Q: The target is a Sphingobacterium response regulator receiver protein, possibly one domain of it, and the starting design is an 80-residue minibinder.

Target: MKKIFLADDNDGILDMLRIVLEGEGFEVIVPEYPEDILNWPGELPNLIVLDVWMSGADGRNICKQLKSTQQTKGIPILLMSANNDIEQMAKEAGADECIAKPFEISDFLEKCAMLLA

Binder: RERRTLTADVLEVSEVAPGIFRVEITVDVDGEPRPVEAWILNNRLITDFDDYSVSGTEVDAGVDPLDLVGRTITIEAEVR

Computed backbone of the complex, before any changes:
Amino acid sequence: MKKIFLADDNDGILDMLRIVLEGEGFEVIVPEYPEDILNWPGELPNLIVLDVWMSGADGRNICKQLKSTQQTKGIPILLMSANNDIEQMAKEAGADECIAKPFEISDFLEKCAMLLA
Amino acid sequence: RERRTLTADVLEVSEVAPGIFRVEITVDVDGEPRPVEAWILNNRLITDFDDYSVSGTEVDAGVDPLDLVGRTITIEAEVR
């Protein structure tokens, strides 16, 4: 079963995306804190989905750290943001893909499937 | 955290997964209409757009989300 780490401080978006991803057969990991992925005690996820703007955390900085660490640099990262410039932000952070909010659920799932392939 | 009550006109609703609806709305932001895509889950409207976060504004629980088309609703948004 593929594992997806999902962090977003909009609880409604978290609830929706967890339901959608679990319905596709994925295991979804929602951390207490987004930065928990930087020192994760368990089995690493197959995909990391991060919102850029989170209270107390910046998904871009987390992404940069993951991509600079040997154990995690191979894990694909999808960044989400309501900002107009998500593509530039994702490129600068080293993310593998990005998606702009608001998005179609089908587009989100397509990007997840592509990254997990 | 600043919170605002905004009004939105519901243009389209479709079920995109069991119990999850995609909603196209026009949100009135200080007299300026903004087209926004949102979701409804458990009678709560959910979206992020611009500097606003809407994490669970309750919509009329007595109304099937598909029947919201053509109505004006209020949303509770948090401003960053």

How does the binder sit?

A: Its strands lie against the target's helices and loops. Binder I20, W39, L41 and I46 cover a largely nonpolar patch including target I13, M16, I19 and F103. Binder D48 and R22 form salt bridges with target K101 and E104, respectively. All structures and outcomes here come from computed predictions, with nothing measured in a lab. Each mutant is built on the best design so far, called the template.

Q: What does I46N/D48K do?

A: It ranks worse. In the template, I46 rests on target G12 and I13, while D48 pairs with target K101 and hydrogen-bonds to N10. The mutant has no reliable placement, but lost nonpolar contact and a reversed charge are plausible causes.

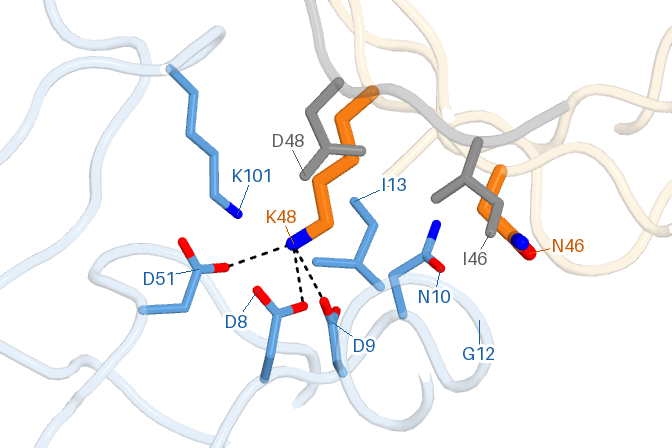
I46N/D48K near target D8, D9, N10, G12, I13, D51 and K101, with old side chains gray, new ones orange and target residues blue. Throughout, dashed lines are the polar contacts of just the one model drawn; a bond that most other predictions lack is treated as absent in the text.

Q: And I46E/V54L?

A: This pair is expected to hurt badly, and its pose is uncertain. Glutamate probably suits target G12 and I13 poorly, since burying a charge is costly. Binder V54 bonds to target N10 through its backbone, which leucine could also do, though neither swap is isolated.

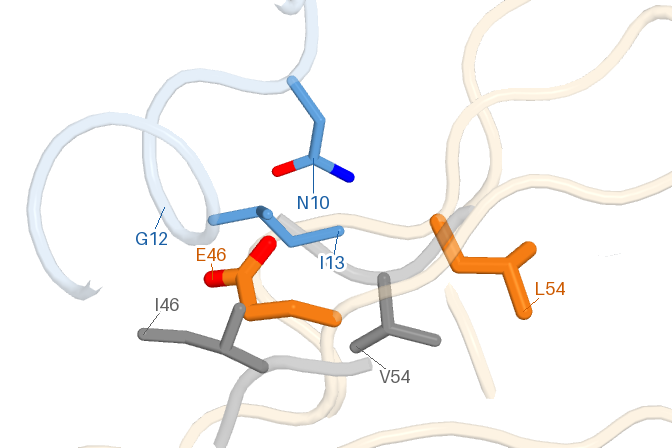
I46E/V54L beside target N10, G12 and I13.

Q: What about R22V/E37K?

A: The rank is about the same. The binder loses its salt bridge to target E104, but also the like charge that E37 holds nearby, so the effects may cancel. K37 still meets target P102.

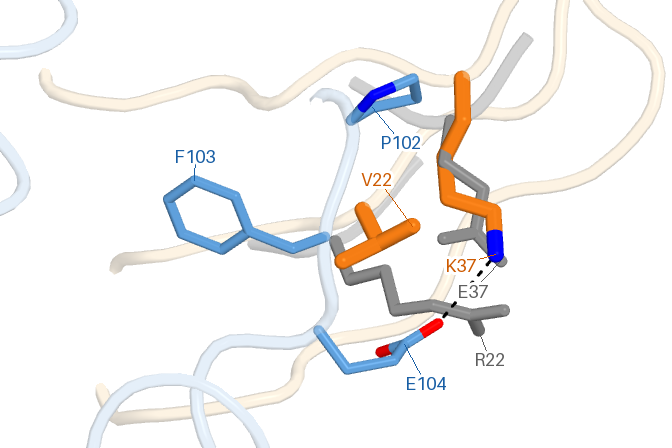
R22V/E37K with target P102, F103 and E104.

Q: How does R1K/R22H fare?

A: It scores about level. Position 1 loses a faint contact with target S55, and H22 only grazes target E104. That salt bridge appears dispensable even with binder E37 in place.

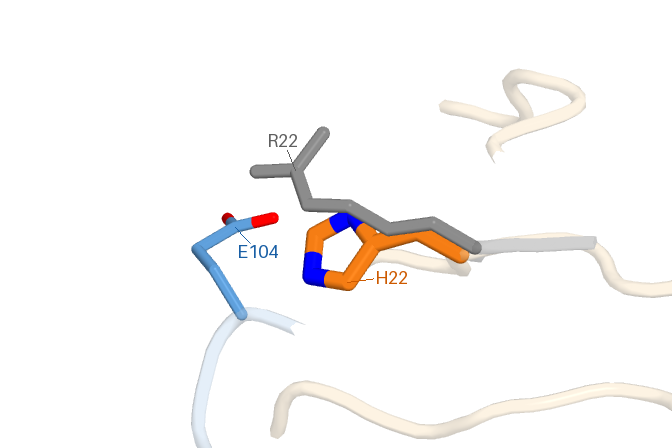
R22H beside target E104.

Q: What comes of I20L/R44K?

A: Little change is predicted. Leucine covers target M16 as isoleucine does, and neither side chain at binder position 44 holds a lasting contact.

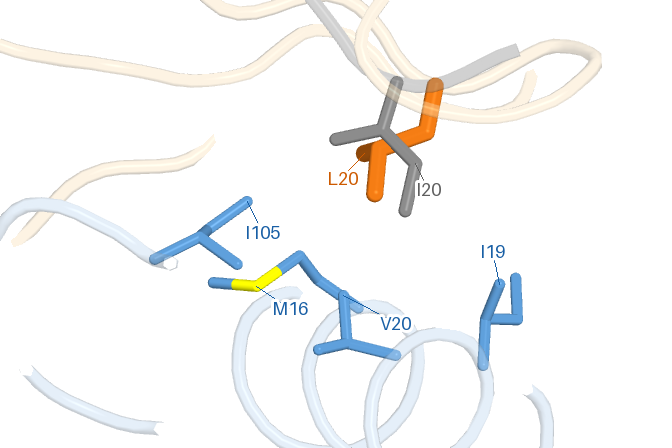
I20L among target M16, I19, V20 and I105.

Q: And D48E/V54F?

A: It is inferior by the score, with no dependable pose. Binder D48 reaches target K101 while close to the target's acidic D8 and D51, so a longer acid may fit poorly. The bulky phenylalanine could also be responsible.

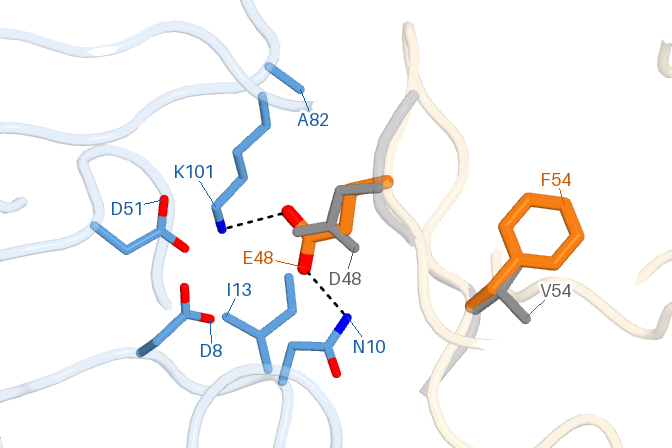
D48E/V54F near target D8, N10, I13, D51, A82 and K101.

Q: What happens with R22Y/S55A?

A: The ranking holds steady. Y22 gives up the salt bridge, while binder W39 gains a hydrogen bond to target F103's backbone. A55 keeps the bond to target G12, which joins two backbones and needs no serine hydroxyl.

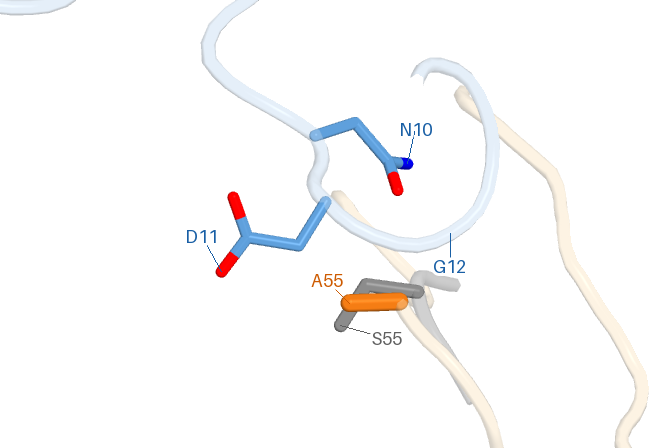
S55A beside target N10, D11 and G12.

Q: How about L41M/D50N?

A: It comes out about even. Methionine, also nonpolar, covers target D15, M16 and I19 as leucine does. N50 loses only a glancing touch on target A82.

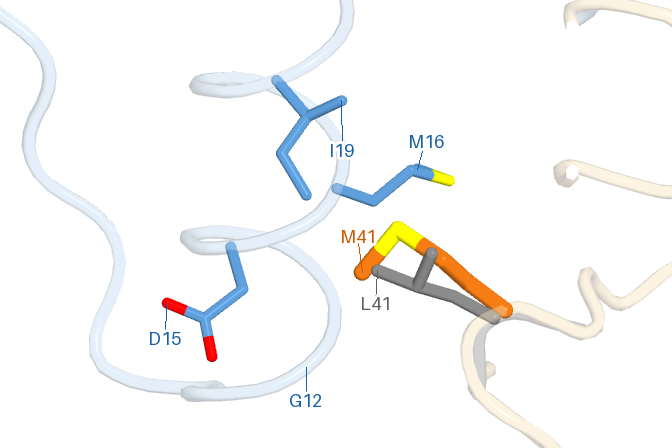
L41M with target G12, D15, M16 and I19.

Q: And R22K/E37D?

A: The score is essentially unchanged. Both swaps preserve charge and contacts: K22 pairs with target E104, and D37 lies against target P102.

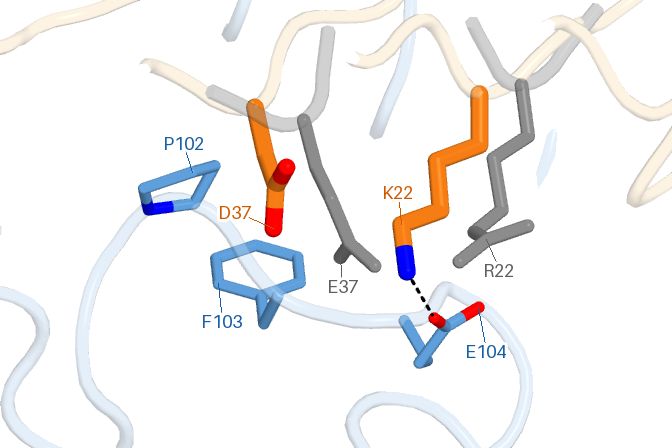
R22K/E37D near target P102, F103 and E104.

Q: What does I46Y/T47M do?

A: It is predicted to destabilize the complex greatly, and cannot be placed with confidence. Tyrosine may be too large for I46's spot against target G12 and I13. Binder T47 only brushes target N10 and P102, but methionine there could contribute.

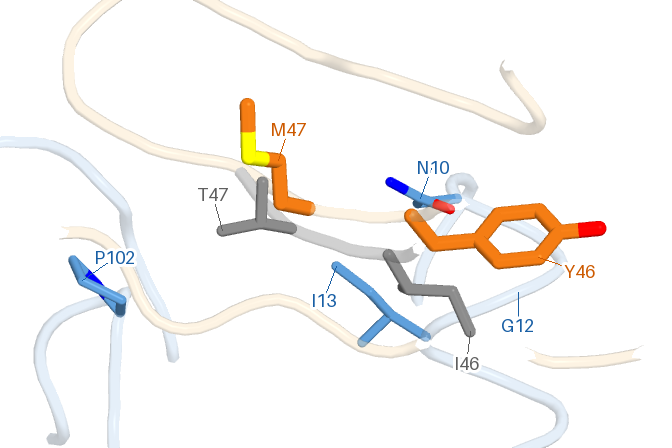
I46Y/T47M beside target N10, G12, I13 and P102.

Q: What about T57S/L66A?

A: It ranks better and becomes the template. Neither position has a sustained target contact before or after, so the contacts do not explain the gain.

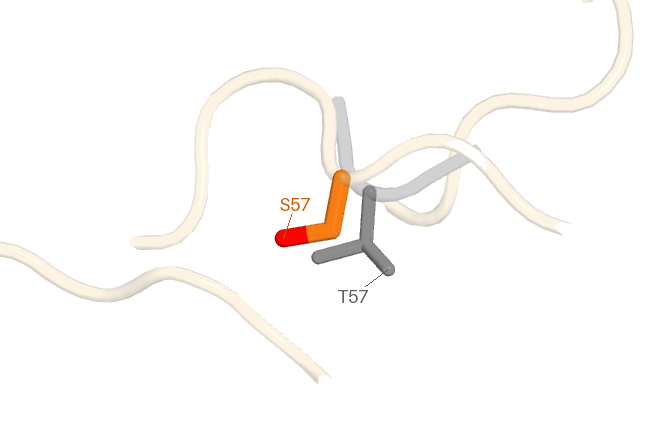
T57S, with no target residue close enough to draw.

Q: How does L41P/S55M fare?

A: It ranks far worse, with no trustworthy pose. Proline lacks a backbone NH and may distort the strand that holds L41 against target D15, M16 and I19. Methionine might also disturb position 55's backbone bond to target G12.

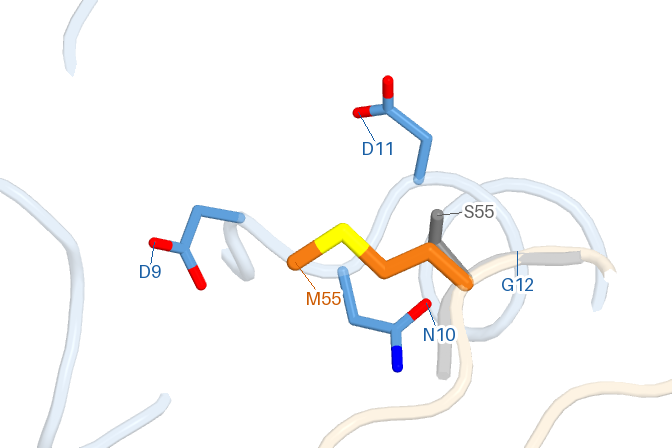
S55M near target D9, N10, D11 and G12.

Q: And V16W/S53L?

A: It roughly ties the template. Where V16 skims target I105, tryptophan reaches V20, I105 and L109. L53 trades a hydrogen bond to target N10 for packing against D9 and N10. Extra contact need not mean a better rank.

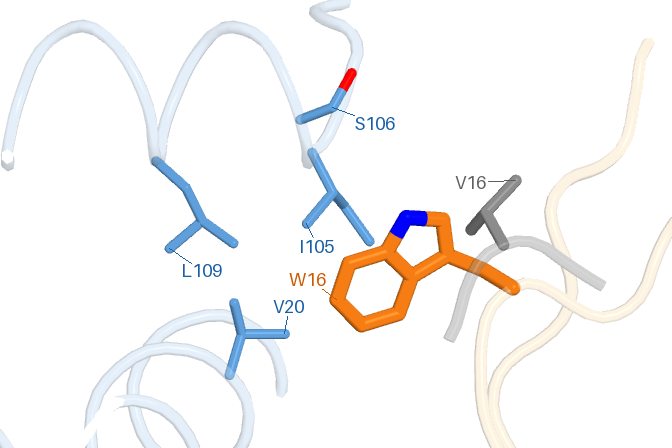
V16W with target V20, I105, S106 and L109.

Q: What comes of I20L/E37A?

A: No real effect is expected. L20 still meets target M16, and A37 target P102. Removing the like charge near target E104 seems insufficient by itself.

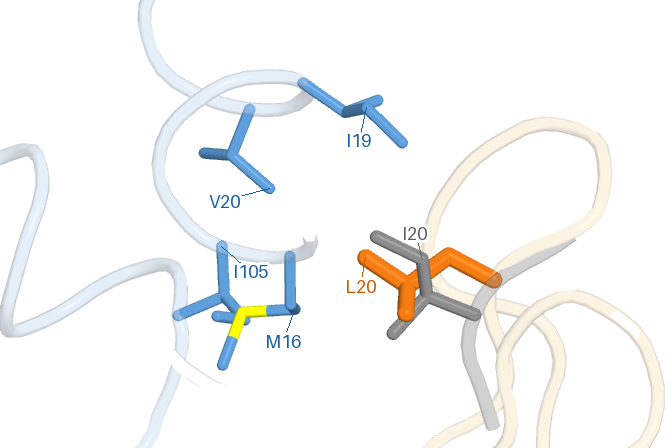
I20L beside target M16, I19, V20 and I105.

Q: How about D50E/D51N?

A: The rank hardly moves. E50 picks up a light touch on target A82 and N51 loses one on target W53, suggesting this binder loop is peripheral.

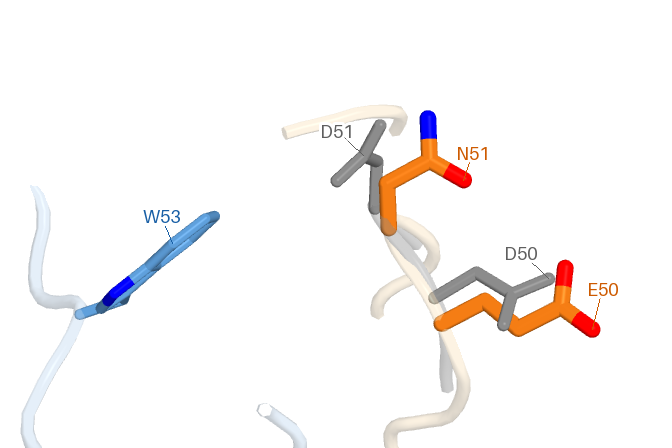
D50E/D51N near target W53.

Q: What happens with E37I/N43S?

A: It is far superior by the score, and both swaps join the template. I37 keeps the contact with target P102 without putting an acid near target E104, while position 43 stays out of steady contact. Since mutants with lysine, aspartate or alanine at 37 rank level, isoleucine's branched, nonpolar bulk may suit the proline ring, but N43S could share the credit.

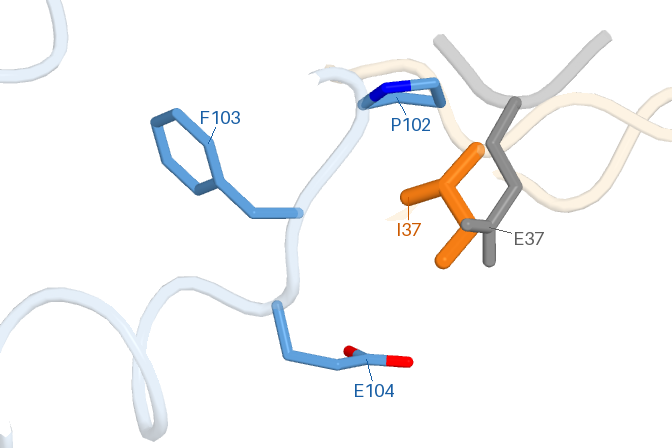
E37I with target P102, F103 and E104.

Q: And I37V/L41K?

A: This mutant is expected to hurt greatly. V37 still touches target P102. K41 gains a salt bridge to target D15 but leaves M16, and binder I20 and W39 lose target I19 and P102, respectively. The charge pair probably cannot replace that nonpolar packing, though the smaller valine may matter too.

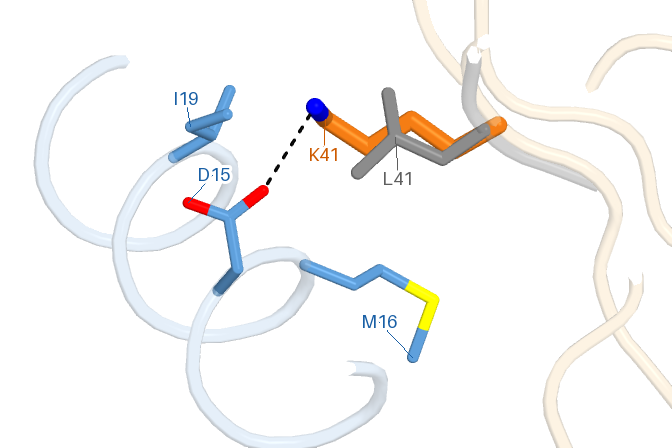
L41K beside target D15, M16 and I19.

Q: What does W39L/D48N do?

A: It ranks far worse, and the binder sits differently. L39 meets target M16 and I19, losing tryptophan's reach to P102, F103 and I105. N48 leaves target N10 and K101 and only skims I19, E22 and G23. Either swap could remove an anchor.

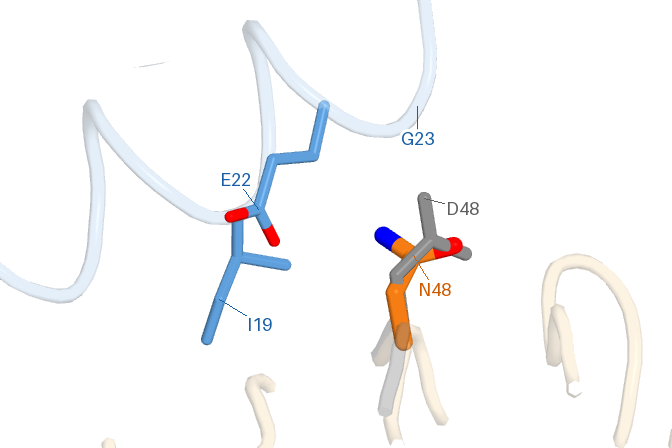
D48N near target I19, E22 and G23, with the old binder laid onto the new pose.

Q: How does L41G/V69E fare?

A: It is predicted to destabilize the complex severely. Glycine has no side chain to cover target D15, M16 and I19, and binder S55 loses its backbone bond to target G12. Position 69 has no steady target contact either way, though a charge there might affect the fold.

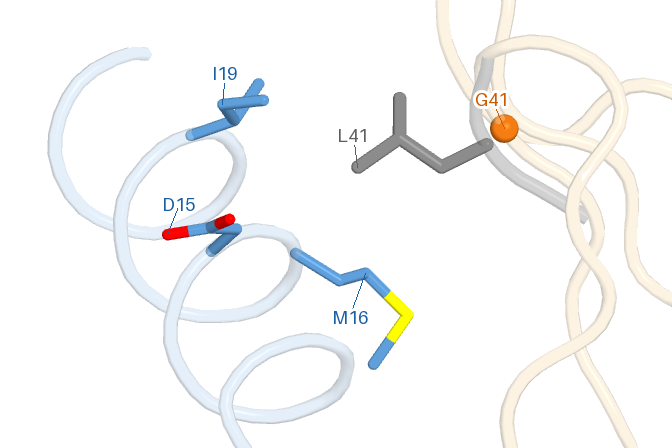
L41G with target D15, M16 and I19.

Q: Which design is best overall?

A: The one carrying E37I/N43S/T57S/L66A, which ranks far better than the start and has a confidently predicted interface.

Final binder: RERRTLTADVLEVSEVAPGIFRVEITVDVDGEPRPVIAWILNSRLITDFDDYSVSGSEVDAGVDPADLVGRTITIEAEVR

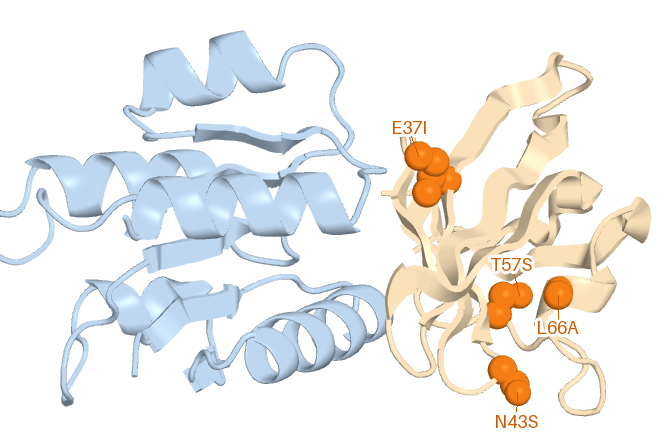
The final complex, target pale blue and binder pale orange, with the E37I/N43S/T57S/L66A side chains as orange spheres.

Q: What does this target want from a binder?

A: The predictions favor a nonpolar strand face: tryptophan at 39 spanning target M16, P102, F103 and I105, leucine or methionine at 41 over target M16 and I19, and isoleucine at 46 against target G12 and I13. Isoleucine or leucine suits position 20, and isoleucine probably suits 37, beside target P102.

They also favor aspartate at 48, engaging target K101 and N10, with backbone bonds from binder 54 and 55 to target N10 and G12. Binder position 22 tolerates varied side chains.

The swaps to avoid appear to be polar or bulky residues at 46, lysine, proline or glycine at 41, leucine at 39, and lysine, glutamate or asparagine at 48. Because the swaps come in pairs, each single-position preference remains an inference.